# Shaping a helical minibinder against a putative pre-16S rRNA nuclease

The starting design is a 64-residue minibinder that rests two helices against its target, a putative pre-16S rRNA nuclease from Bacteria candidate phyla. Every structure and binding outcome described here comes from computation, not from experiment.

Target sequence: MKIEKPILAIDYGLKRIGLAISDSKGITSAPLKVITVTKRRKMEGAIDDILLEIETNRVKTIVIGKTNREEWGNSKTSQRTEYFVSELKKRTQLPIIFQDESYSTTRAQNMLLSLGQSSKSSKEKIDMYSAVVILEDFLNSDNKKNEDSN

Starting binder sequence: QDEDEELEHLEFRFEFIRAKLIELLKEIANGGPSPSLIEYLSAVKNEFEEVKKILIYRIEKMAQ

Here is the predicted structure of the unmutated complex.
Amino acid sequence: MKIEKPILAIDYGLKRIGLAISDSKGITSAPLKVITVTKRRKMEGAIDDILLEIETNRVKTIVIGKTNREEWGNSKTSQRTEYFVSELKKRTQLPIIFQDESYSTTRAQNMLLSLGQSSKSSKEKIDMYSAVVILEDFLNSDNKKNEDSN
Amino acid sequence: QDEDEELEHLEFRFEFIRAKLIELLKEIANGGPSPSLIEYLSAVKNEFEEVKKILIYRIEKMAQ
Repeated sequence: MKIEKPILAIDYGLKRIGLAISDSKGITSAPLKVITVTKRRKMEGAIDDILLEIETNRVKTIVIGKTNREEWGNSKTSQRTEYFVSELKKRTQLPIIFQDESYSTTRAQNMLLSLGQSSKSSKEKIDMYSAVVILEDFLNSDNKKNEDSN
Repeated sequence: QDEDEELEHLEFRFEFIRAKLIELLKEIANGGPSPSLIEYLSAVKNEFEEVKKILIYRIEKMAQ
């Protein structure tokens, strides 16, 4: 199945949602923004912001990080992620693909260290880079499938 | 209003892309260019220029 680009990667969290974006050819990845979920904005406001980014960046595919906890048990976090996905699906027809994010925060911190940043980088920077890790993992997995067909 | 937050997000994006460009240039210096590396360099350079323009524009607007 061909994955259309650009790709928006989403790292959903209860308080903050990290976004990353690919270029139109799916060659590069970059952090895009963090959306804060509050009482006033609620989930509906966060989805409004995501839809605006989809329109602004002409996104063709959505990749959402999924934790191992969603596979093994019922947690408050997994229930809210499932609700977020169901609400997002009501408001967009774009394909939504899930990517394992079990190590994304640790790998985002390591990425920041390799770029010369301190381990005390802001929560927003870590969340944005976690979304980049999700996106890079997806892009590398897709490229590996193509190479294996050689 | 989160105009400062949006500028901070753009700065993070700029830092990330700049670091990617530096890493890529090191890779070319060590192993030489290839068509795939040149294509990647072009894509990273284009993203760098776009984010740089946006960042400069936002900083200039704040100075008014």

The binder's first helix makes most of the contacts. Its H9, R13 and I17 lie along a target strand running from A30 to V34, while its F12, F16 and A19 meet a helical surface that includes target L115, K125, M128, Y129 and V132. Binder E15 and K20 form salt bridges with target K125 and E136, respectively, and binder E5 and E8 sit near the similarly charged target E124. On the second helix, binder E39, Y40 and A43 cover a target loop at I27 and T28.

Each trial makes substitutions in the baseline, meaning the best design so far, and is judged against it.

## The contact face of the first helix

Trial 1 makes the substitution H9→F, and the variant's predicted grip on the target loosens. In the baseline, binder H9 rests against target K33, V34 and M128. Phenylalanine keeps a flat ring but gives up the ability to form hydrogen bonds. The variant has no reliable modelled pose, so the contacts cannot show why this exchange fares poorly here.

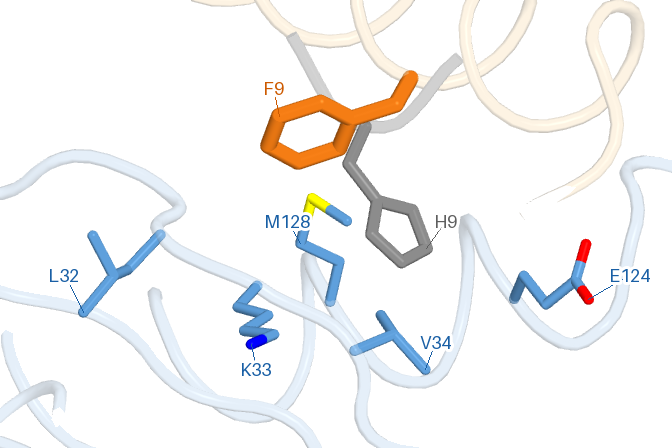
H9→F near target K33, V34 and M128, with the old side chain in gray, the new one in orange and target residues in blue. Each close-up shows one of several predicted models, with close polar atoms joined by dashes; the description keeps to bonds found in a majority of the models.

In trial 2, H9→D is predicted to be harmful to binding. Aspartate might in principle pair with target K33, but it is short, charged and a poor helix former. No dependable pose emerges, perhaps because a carboxylate is ill suited to covering the nonpolar V34 and M128.

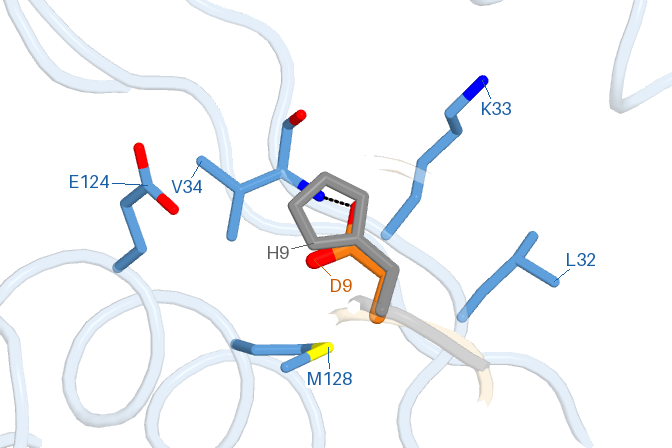
H9→D beside target K33, V34, E124 and M128.

Trial 3 introduces R13→Y, which impairs predicted binding. Binder R13 lies across target A30 and P31, where its long, flexible chain can follow the surface while its charged tip stays solvated. A rigid ring may fit less readily, although the variant's placement is too uncertain to confirm this.

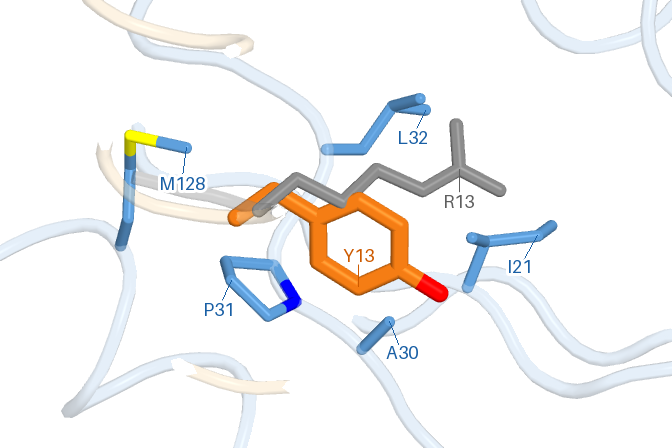
R13→Y near target A30, P31 and L32, with the variant laid onto the earlier design's pose.

With E5→F in trial 4, the computed hold on the target weakens. The substitution removes a negative charge near target E124, which would ordinarily seem helpful, yet the complex is no longer modelled with confidence. Removing the repulsion is apparently not enough when the replacement is a large nonpolar ring.

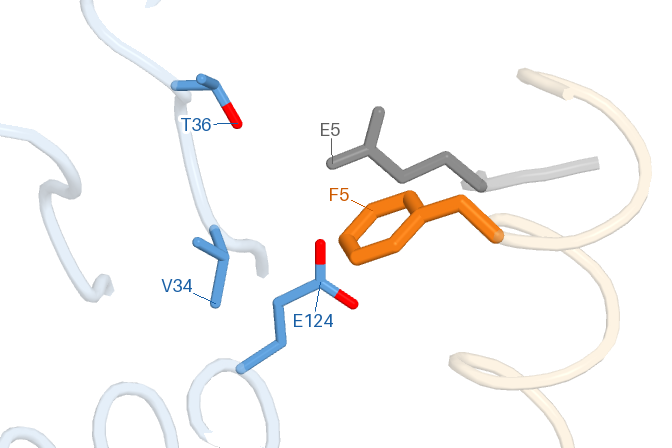
E5→F alongside target V34, T36 and E124.

Trial 5 tests A19→Y, and the expected effect on binding is unfavorable. Binder A19 touches target L115 with just a methyl group. Tyrosine needs far more room, so crowding is a plausible cause, though there is no trustworthy pose in which to look for a clash.

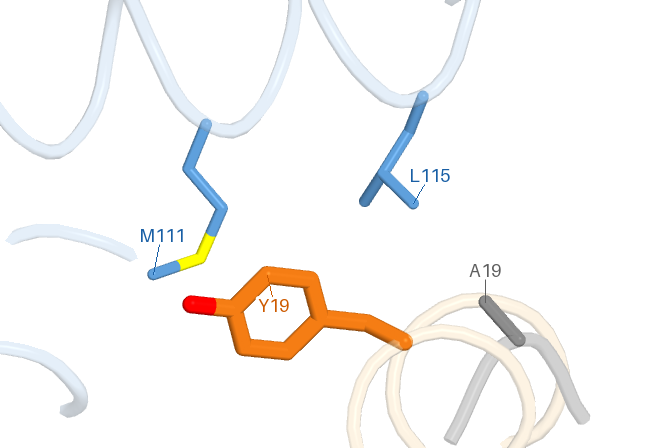
A19→Y next to target M111 and L115.

Placed in the binder in trial 6, H9→L reduces predicted binding. Leucine favors helices and might seem a natural partner for target V34 and M128, but the variant finds no convincing position on the target. Hydrophobic character alone does not appear to replace the histidine in this baseline.

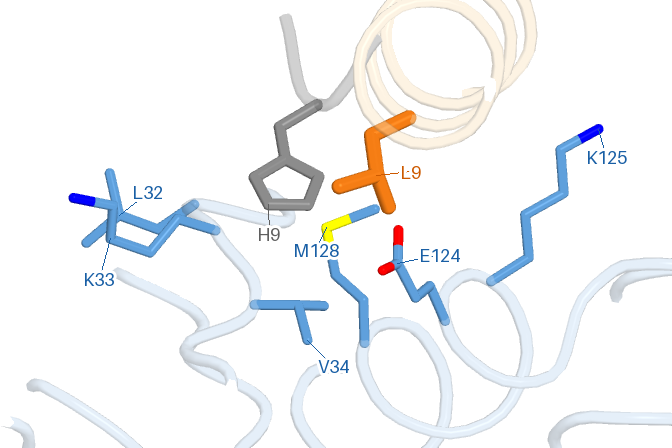
H9→L among target K33, V34, K125 and M128.

In trial 7, H9→A slackens the modelled grip. Alanine removes the ring that covers target K33, V34 and M128, and the pose again becomes uncertain. Since even a small, helix-friendly residue fares worse, the side chain at position 9 probably contributes to the interface.

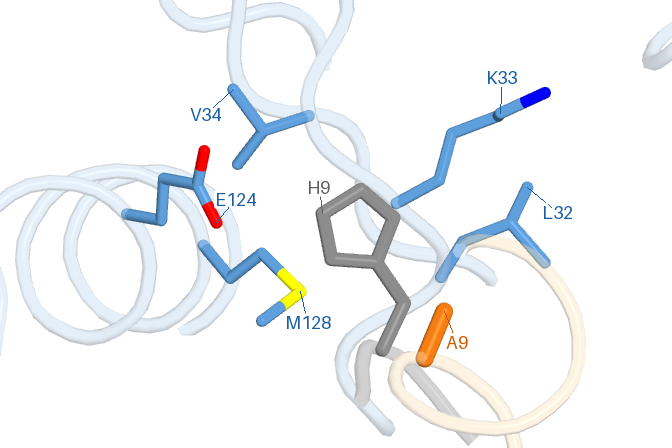
H9→A facing target K33, V34 and M128.

## Around target K125, E124 and the neighboring strand

Trial 8 makes the substitution E15→R, which is computed to be detrimental to binding. Binder E15 forms a salt bridge with target K125, and arginine would set one positive charge against another. That reversal is the likely cause, although the variant yields no reliable pose to inspect.

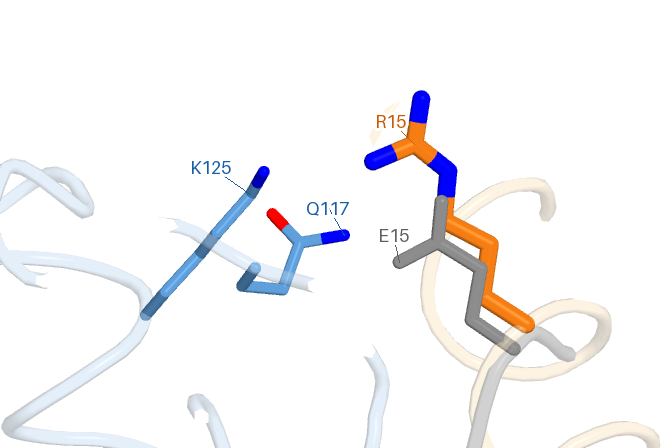
E15→R near target Q117 and K125.

Trial 9 introduces E5→R, which improves predicted binding. Where glutamate sat near the like charge of target E124, arginine forms a salt bridge with it and also hydrogen-bonds to target T36 and the backbone of V34. Phenylalanine at this position could offer none of these polar interactions, which suggests that the site rewards a complementary charge more than bulk. R5 enters the baseline.

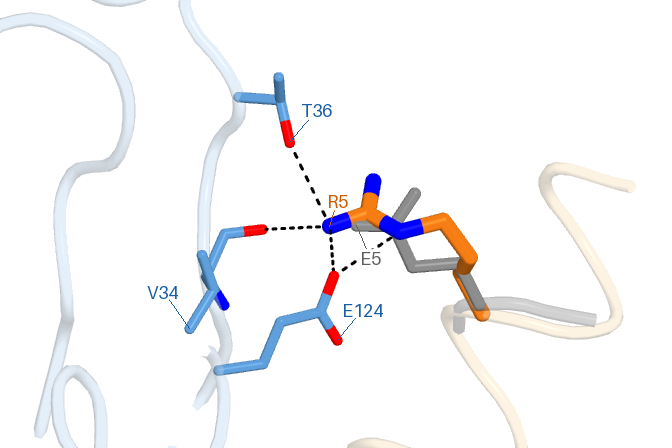
E5→R with target V34, T36 and E124.

Trial 10 combines H9→F with I17→Y, and the predicted grip tightens. Binder F9 covers target K33, V34 and M128 as histidine did, without the hydrogen bond to E124 that H9 makes in the current baseline. Binder Y17 takes over the contact of isoleucine with target A30. Elsewhere, binder R5 loses its hydrogen bonds to V34 and T36, binder E15 loses its bridge to K125, and binder E6 comes near the like charge of target E53.

These contacts do not account for the gain. H9→F alone fared worse in trial 1, but it now has both R5 and Y17 for company, so neither new substitution can be credited separately. A substitution's effect can depend on the sequence around it. F9 and Y17 are both carried forward.

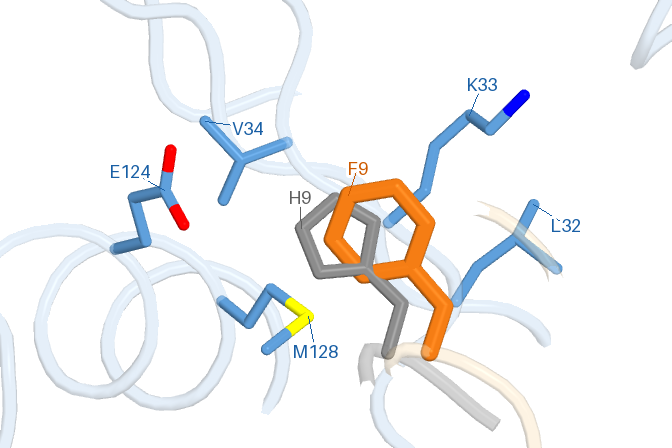
H9→F, one of this trial's substitutions, beside target K33, V34, E124 and M128.

## The flanks at target T28 and L115

In trial 11, V44→L is predicted to be beneficial for binding. Valine, on the binder's second helix, only grazes target T28, whereas leucine reaches one carbon farther and settles against it. The gain probably comes from closing this small gap, perhaps helped by leucine's greater preference for helices. L44 joins the baseline.

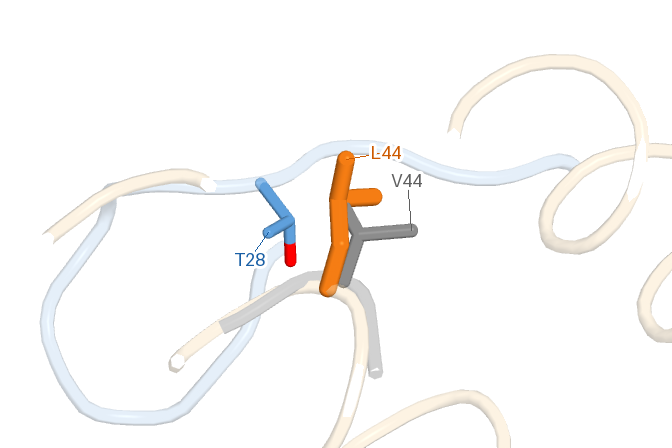
V44→L opposite target T28.

Trial 12 introduces A19→S and E23→L together, with essentially no effect on predicted binding. Binder S19 keeps the contact with target L115 and adds a hydrogen bond to its backbone. Binder E23 only brushes target S114, while L23 rests on L115, as binder K20 now does too. Binder E8, meanwhile, comes close to the like charge of target E124.

Added contacts need not add up to a better design, and gains here may be offset by that repulsion or by serine's weaker helix preference. The baseline keeps A19 and E23.

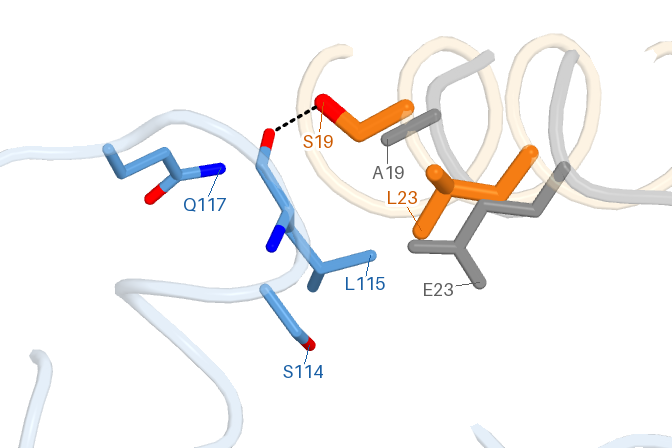
A19→S and E23→L near target S114, L115 and Q117.

## Around target P31 and the charged rim

With R13→V and A19→I in trial 13, the computed grip loosens sharply. The baseline residues touch target A30 and P31 (from R13) and L115 (from A19), but the variant cannot be placed with confidence. Both replacements branch at the beta carbon, which is less favorable in a helix. Valine also lacks arginine's reach, and isoleucine adds bulk where tyrosine fared poorly, so either or both may be responsible.

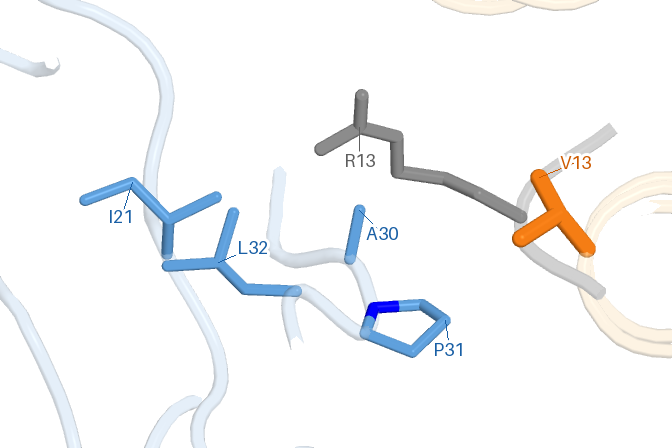
R13→V, one of this trial's substitutions, near target A30, P31 and L32.

Trial 14 pairs E6→D with R13→N, a combination predicted to be very harmful to binding. In the baseline, binder E6 forms a salt bridge with target K33 while lying near E53, and binder R13 covers target A30 and P31. Both replacements are shorter and less suited to a helix, and no credible pose remains. The blame cannot be divided, but arginine 13 has now been exchanged for tyrosine, valine and asparagine, each time in a design that fares worse.

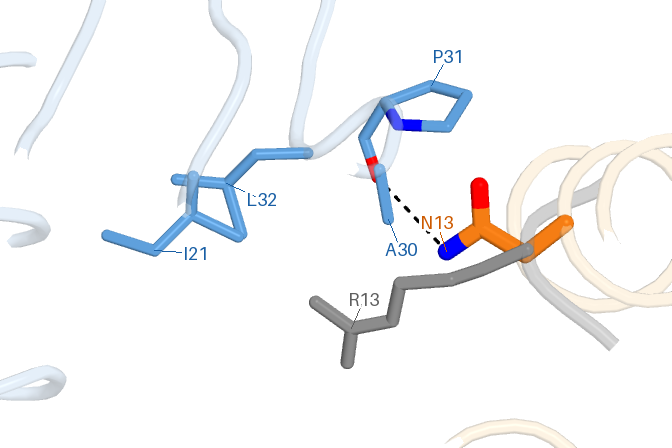
R13→N, one of this trial's substitutions, beside target A30, P31 and L32.

Trial 15 introduces R5→K, which leaves predicted binding about the same. Lysine preserves the salt bridge with target E124, while binder E8 moves near that same acidic residue. Together with the glutamate and phenylalanine results, this suggests that a positive charge on a long side chain is what matters at position 5. The baseline retains arginine.

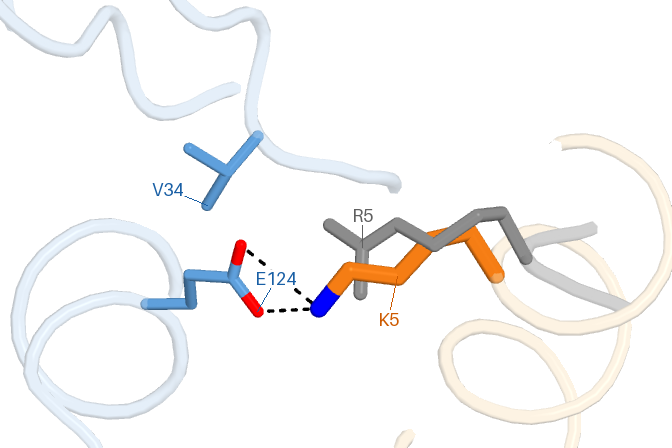
R5→K near target V34 and E124.

In trial 16, F12→V and E47→Q together strengthen the modelled grip. Binder V12, though smaller than phenylalanine, still touches target K125 and M128 and now meets P31 as well. On the second helix, Q47 keeps the contact with target D23 without glutamate's repelling charge. Binder K20 also gains contact with target L115, and binder E8 lies near target E124.

A closer fit of the first helix and relief of repulsion on the second are both plausible reasons, and the trial does not separate them. Both substitutions are kept.

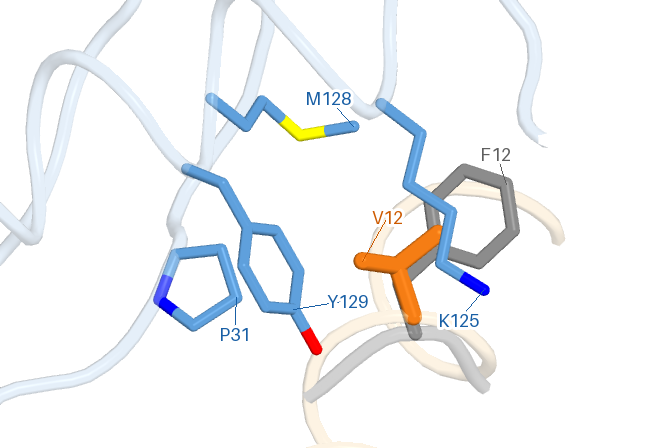
F12→V, one of this trial's substitutions, among target P31, K125, M128 and Y129.

## The resulting complex

The best design is the one from trial 16, carrying E5→R, H9→F, F12→V, I17→Y, V44→L and E47→Q. Its predicted binding is far better than that of the starting design, and its interface is modelled with confidence.

Final binder sequence: QDEDRELEFLEVRFEFYRAKLIELLKEIANGGPSPSLIEYLSALKNQFEEVKKILIYRIEKMAQ

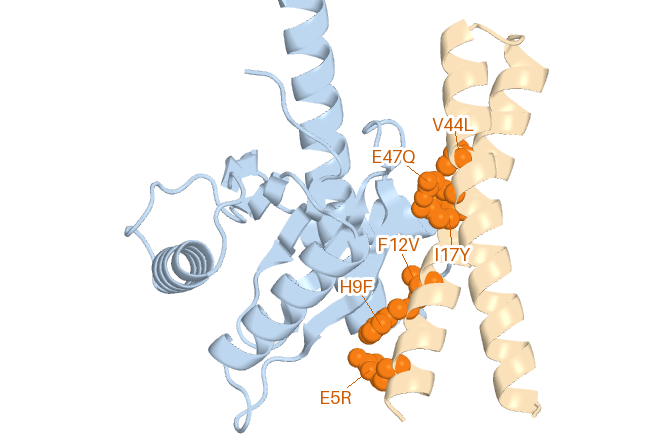
The whole final complex, with the target in pale blue, the binder in pale orange and side chains that differ from the start as orange spheres.

## What this target asks of a binder

The predictions favor a largely nonpolar stripe along the first helix. Binder F9 and V12 share target M128, Y17 rests on A30, and F16, which no trial varies, spans the target from A30 and P31 to L115, Y129 and V132. F9, V12 and Y17 each entered with a partner substitution, so they are supported in combination only. Position 13 appears to prefer the long arginine over A30, and position 19 a small residue beside L115.

At the rim, the predictions favor complementary charges: arginine or lysine at binder position 5 for target E124, and glutamate at 15 for target K125, a bridge that is present again in the final model. Binder E6 and K20 likewise pair with target K33 and E136. On the second helix, E39, Y40 and A43 cover target I27, leucine at 44 reaches T28, and neutral glutamine at 47 sits against D23.

The changes to avoid, by these predictions, are a positive charge at binder position 15, an acid or a phenylalanine at 5, a bulky residue at 19, and the loss of arginine at 13. Aspartate, alanine and leucine at 9 are also disfavored, at least in the starting sequence.